The target is a DUF3467 domain-containing protein from Methanospirillum.

Target sequence: MATCTQGIFRYTFHVDPKPDSNFIQFLVNTKMATTYTIGPLTFFRVDTSSSLSIQGMVHDPDIIISTRFSVEDVKEFLSTLYSEYEDNINESGMDEPPGR

Starting binder sequence: PPLLVPLVPAGPAPENPAEARASIERHAEEYRRYVKEHPDDSRQIRILLQQFLADVFTLLELVGDLSEEERERLVAAQARKVLAAQ

Predicted complex (target, then binder):
């Protein structure tokens, strides 16, 4: 049983490329993210079982990450998500990202 | 590969529902005040909004045992408090 109260820290990061709607839809379709739409606002959340969450608004490069892992671990996780998205586009041939 | 650039120093996330509720109120007030005082600083306004929403998600996680639909309703209810402030 874990008695550690070592905190999860909340970071605000600027991420490039920003999470656009196609990327977030891919994460939703693969069950990695949940979205919420309230009036004109669309935001998303990515959770993991390893005490890492990523929260943001679609099309907004400023995201909030809550984690006890290193920034490098977070970067690698995000790189994996983007890589999987790019692979999905190439394999499907039907989902082209905007502006590409 | 994505680039991550830190914008604000890291700080501890709320660890229980009471702390989360207090943080939600604090961020909602900060957001409302900032929107009135600096209405053209849209980037900072969005960052403050995201900090508020992160607290809402943290509260829902700490409460636990909510269905996806219940979580969506509660998130929407909290977010409306800051949207109505505009």

All structures and binding outcomes described here are computational estimates, and none has been measured.

Following R43Y and L83I, the complex with the target is predicted to be less stable than with the starting design. In the binder's second helix, R43 hydrogen-bonds to target H14 and forms a salt bridge with D62, whereas tyrosine only grazes D62. Either residue at position 83, in the third helix, rests against target I38, so the lost charge pair is the likelier cause.

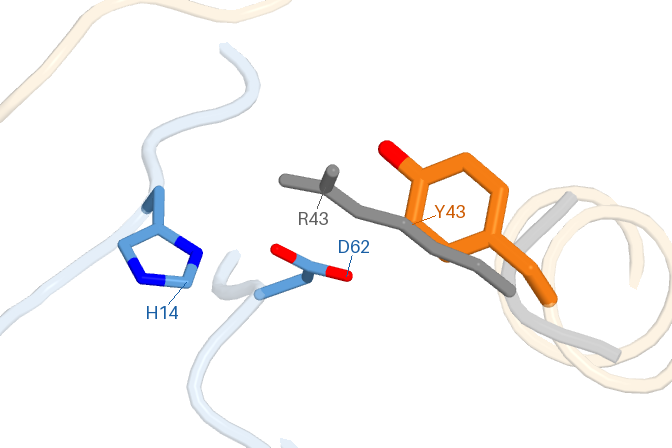
R43Y beside target H14 and D62, with the old side chain in gray, the new one in orange and target residues in blue. Here and below, any dashes link polar atoms that lie close in one sampled model; a bond that most other predictions lack is treated as absent in the text.

R43M with A54G is predicted to render the binder far less potent at binding than the incumbent, still the starting design. Methionine makes no lasting target contact, and glycine, also in the second helix, trades packing against target R10 and I64 for a backbone hydrogen bond to R10. Glycine may also loosen the helix.

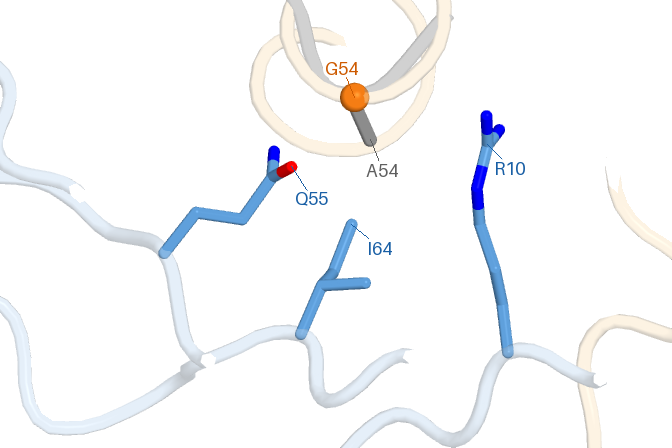
A54G with target R10, Q55 and I64.

Consider L4D and V5I, in the binder's strand. Predicted affinity is lowered. L4 sits among target F13, V15, K75 and L78, a largely nonpolar patch that aspartate abandons, probably because burying a charge is costly. I5 touches target F13 but lacks valine's backbone pairing with H14, and binder P2 loses its hold on the target helix.

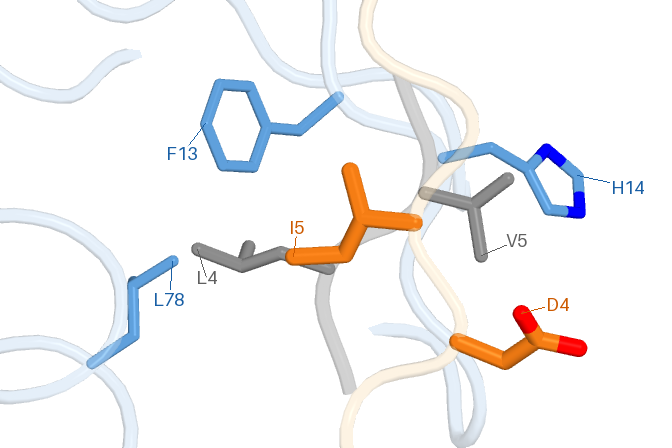
L4D and V5I with target F13, H14 and L78, the old binder superimposed on the new pose.

Following A10W, R43Y, I47Y and L53T, the modelled complex is much less stable. In the binder's loop, tryptophan exchanges target F9 and Y11 for R10, T12 and I64. In the second helix, neither tyrosine keeps its predecessor's contact with target D62, and threonine leaves target F43 for I38 and Q55. Any of these losses could contribute.

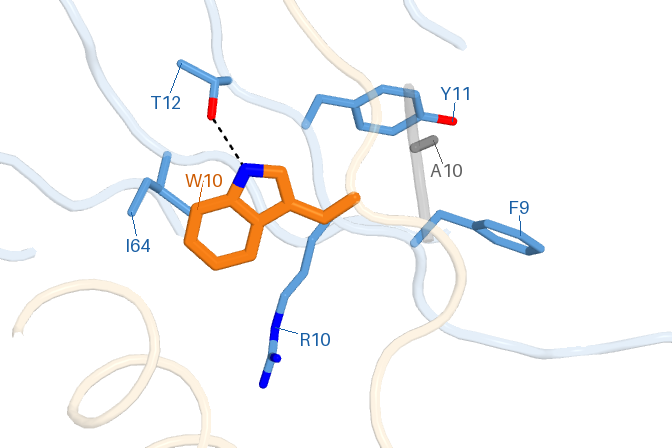
A10W with target F9, R10, Y11, T12 and I64.

L7T with A54N is expected to make the binder less potent at binding. Threonine preserves the loop's backbone pairing with target T12, but of leucine's packing against T12, F13, H14 and D62, only that with H14 survives. Since N54 retains alanine's contacts and adds a hydrogen bond to target R10, the smaller nonpolar surface at position 7 is a plausible cause.

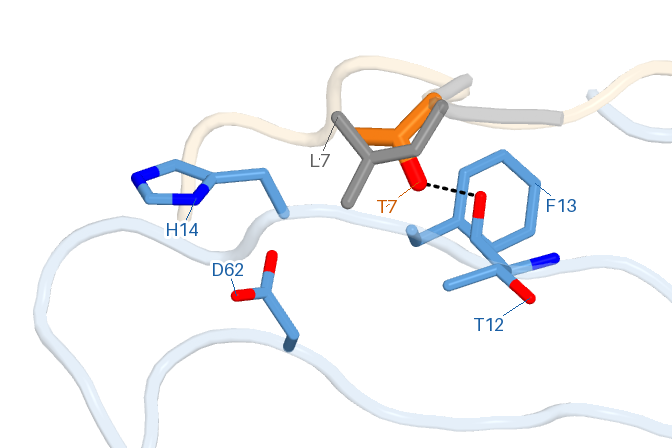
L7T with target T12, F13, H14 and D62.

Consider P9E and R46H. Computed affinity is essentially neither raised nor lowered, and the incumbent stays. Loop position 9 only brushes target R10 in either form. In the second helix, histidine replaces the salt bridge to target D60 with a hydrogen bond and lies against M57, suggesting that this charge pair is replaceable.

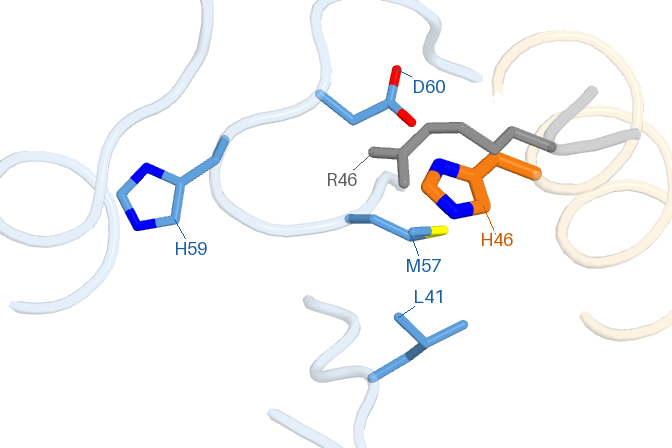
R46H with target L41, M57, H59 and D60.

Following L3I and R80E, the complex is predicted to be more stable, and this variant becomes the incumbent. The contacts do not readily explain why. I3 keeps the strand's backbone bond to target D16, and position 80, in the third helix, has no persistent contact before or after. Elsewhere, binder R46 gains target M57, while binder R43 loses its bond to H14.

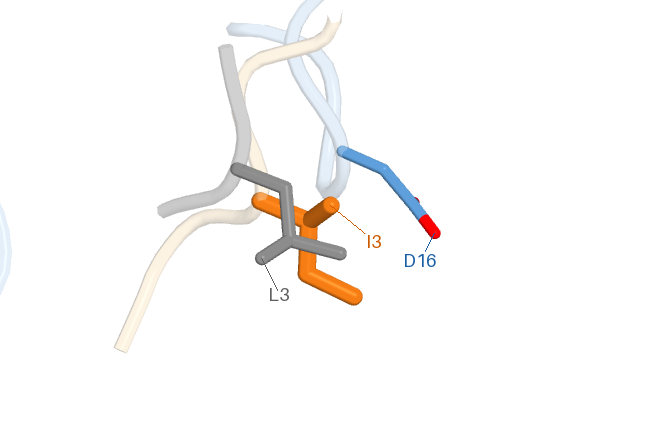
L3I with target D16.

P2Y, I3Y, I47H and L53V together are predicted to leave the binder less potent at binding than the new incumbent. Near the amino terminus, Y2 bonds to the backbone of target K75 but gives up proline's packing against L78, while Y3 stays paired with target D16. H47 shifts from target D62 to T12, and the shorter V53 reaches target F43 but no longer I38. Reduced nonpolar packing may account for the decline.

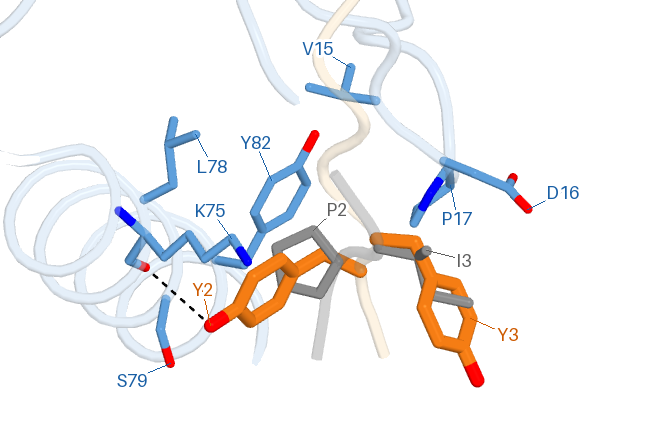
P2Y and I3Y with target residues including D16, K75, L78, S79 and Y82.

Consider V5H, A13W, P14D and L53H. Predicted affinity is sharply lowered. The binder cannot be placed reliably on the target, so there are no new contacts to interpret. In the incumbent, V5 and A13 pair with the backbone of target H14 and I8, P14 skims target R10, and L53 lies against target I38 and F43.

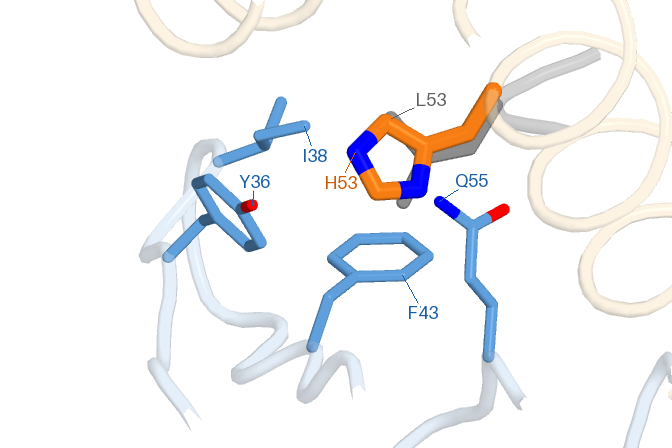
L53H with target Y36, I38, F43 and Q55.

Following A10E and L53Q, the computed complex is less stable. Where alanine scarcely meets target R10, glutamate packs against it, pairs with its backbone and hydrogen-bonds to target T12. Glutamine keeps target F43 but loses I38. A polar amide probably suits that hydrophobic surface poorly, although the two mutations are not separated.

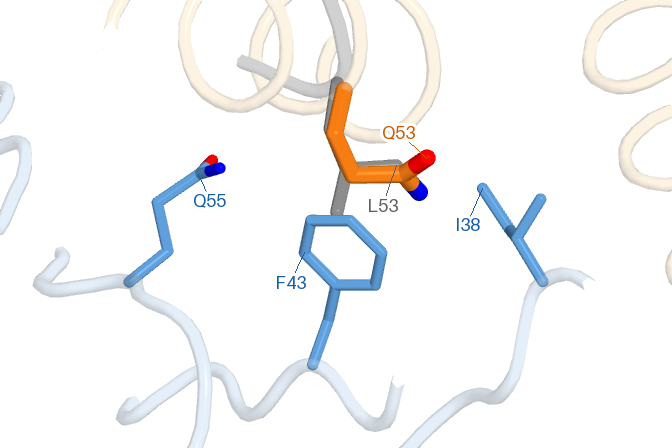
L53Q with target I38, F43 and Q55.

L4R with F57N is expected to render the binder much less potent at binding. Arginine fails to fill leucine's nonpolar site, and the strand's backbone bonds to target H14 and D16 disappear. In the second helix, asparagine replaces aromatic packing against target Y36 and R45 with hydrogen bonds to R45 and Q55, which seem insufficient to compensate.

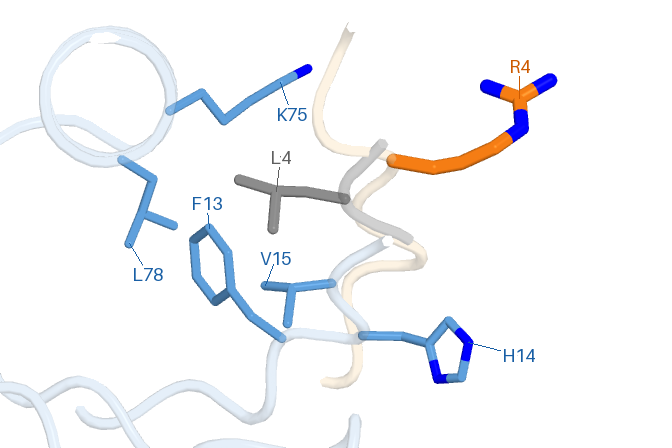
L4R with target F13, H14, V15, K75 and L78.

Consider L4P and Q50E. Modelled affinity falls far below the incumbent's. Proline retains target F13 and K75 but loses V15 and L78, and binder I3 unpairs from target D16, consistent with proline's poor fit in strands. In the second helix, Q50 hydrogen-bonds to the backbone of target D62. Glutamate, lacking the amide donor, loses this bond and brings negative charge close to target D60.

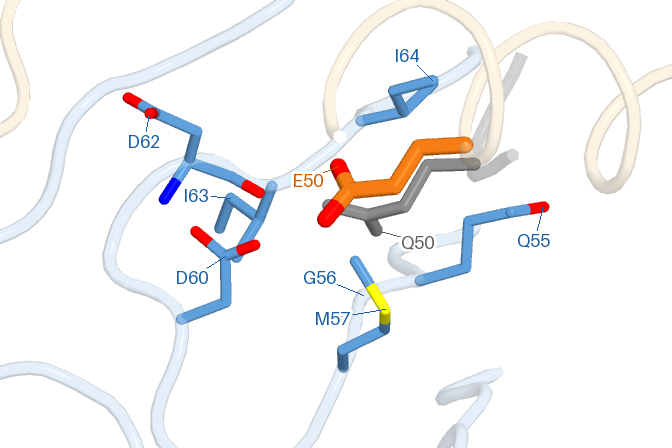
Q50E with target residues including M57, D60, D62 and I64.

Following P6V, L7Q, Q50D and F57L, the complex is predicted to be far less stable. The strand appears to slip: V6 meets target H14 instead of F13, Q7 moves to target Y11, and binder V8 takes over the pairing with T12. Aspartate at position 50, like glutamate, sits near target D60 and loses the bond to D62. L57 preserves packing against target Y36 and R45.

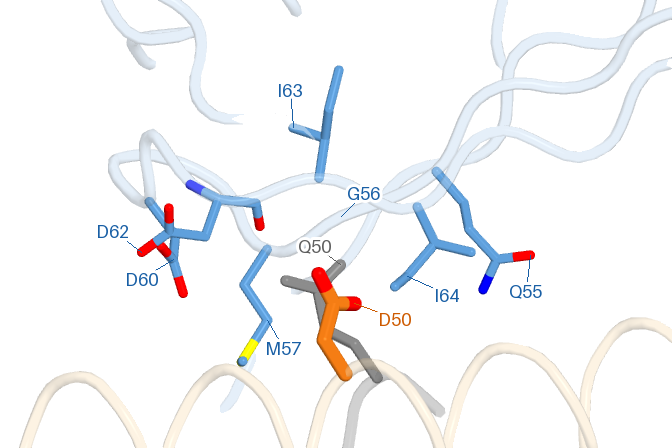
Q50D with target residues including G56, D60, D62 and I64.

L4T, R46L, D55E and E68K are computed to make the binder far less potent at binding. Threonine falls short of target L78, L46 cannot form the salt bridge with target D60, and binder L7 loses target F13. E55 still pairs with target R10, and position 68, in the third helix, has no settled contact either way. Weaker strand packing may be compounded by the loss at D60.

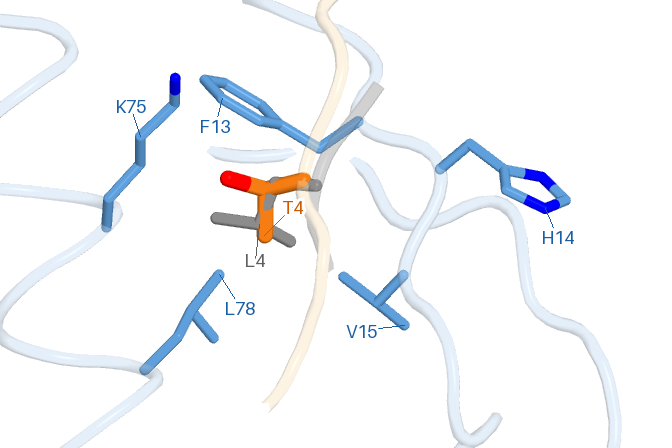
L4T with target F13, H14, V15, K75 and L78.

Consider D55L and R71Q. Predicted affinity is lowered. Leucine, in the second helix, touches target R10 but cannot replace aspartate's salt bridge, and binder A54 and T58 also lose their contacts with that arginine. Position 71, in the third helix, remains unengaged, which points to the disruption around R10.

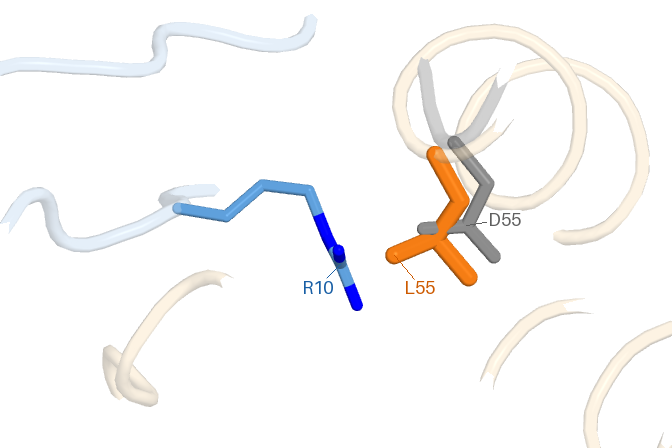
D55L with target R10.

Following P6A, L7I, G11Q and L49F, the modelled complex is about equally stable, and the incumbent is retained. A6 still meets target F13, I7 reproduces leucine's packing and adds target D62, and Q11 keeps the loop's backbone bond to target R10. This conservation may explain the tolerance, even though F49, in the second helix, loses leucine's contact with target F43.

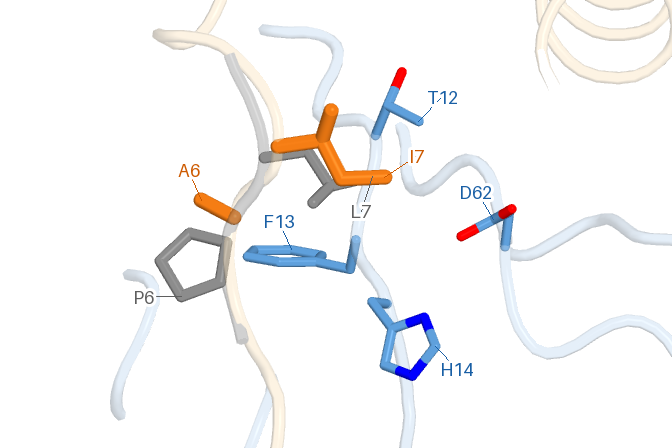
L7I and P6A with target T12, F13, H14 and D62.

A10P with A13V is predicted to render the binder more potent at binding, and both loop mutations are carried forward. Proline settles against target Y11, where alanine only brushed R10. Valine keeps the backbone bond to target I8 and extends its packing to T5, F9 and R10, while binder P14 and E15 engage target T5 and Q6. A stiffer loop with more nonpolar surface plausibly fits this edge better.

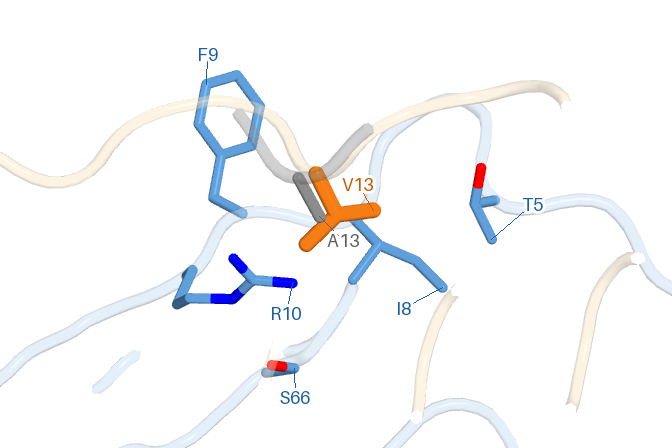
A13V with target T5, I8, F9, R10 and S66.

Consider P6V, G11Q, L49F and A79G. Predicted affinity is raised, and this variant becomes the incumbent. V6 and Q11 preserve the contacts with target F13 and R10. F49 spans target I38 as well as F43, while G79, in the third helix, largely withdraws from I38. Binder P10 gains target F9, and binder E68 forms a salt bridge with target R45, albeit near D47. No single mutation can be credited, particularly as G11Q and L49F also appeared in a neutral variant.

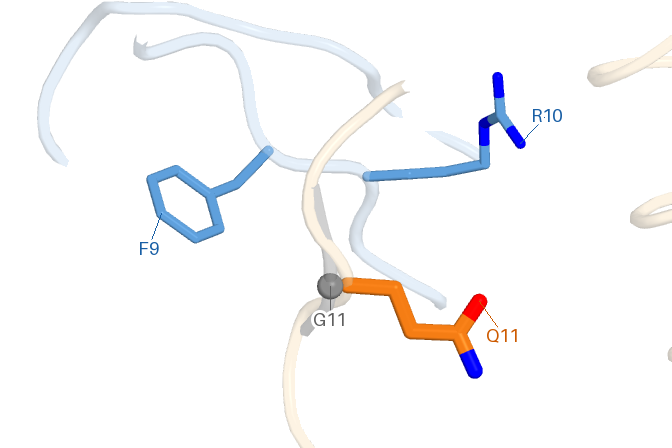
G11Q with target F9 and R10.

The best design overall carries L3I, P6V, A10P, G11Q, A13V, L49F, A79G and R80E. It is predicted to bind far better than the starting design, with a confidently modelled interface.

Final binder sequence: PPILVVLVPPQPVPENPAEARASIERHAEEYRRYVKEHPDDSRQIRILFQQFLADVFTLLELVGDLSEEERERLVAAQGEKVLAAQ

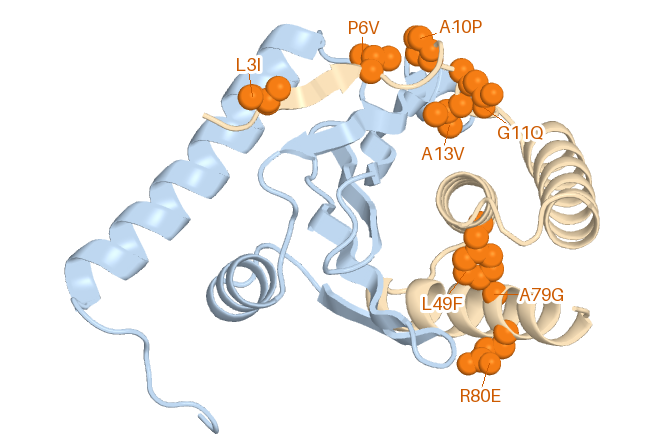
The final complex, with the target in pale blue, the binder in pale orange and side chains that differ from the start as orange spheres.

The predictions favor a binder whose strand and following loop pair with the target backbone at D16, H14, T12, R10 and I8. Along this segment they favor leucine at position 4, leucine or isoleucine at 7, and proline at 10 together with valine at 13. The second helix is best served by hydrophobic residues at 49, 53 and 57, facing target Y36, I38 and F43, and by complementary polar groups: R43 for target D62, Q50 for that residue's backbone, a hydrogen-bond donor at 46 for target D60, and D55 for target R10.

The predictions disfavor charged, polar or proline replacements for binder L4, polar residues at 7, acids at 50, smaller or more polar residues at 53, and loss of charge at 43 or 55. Because every variant combines mutations, each of these preferences remains an inference.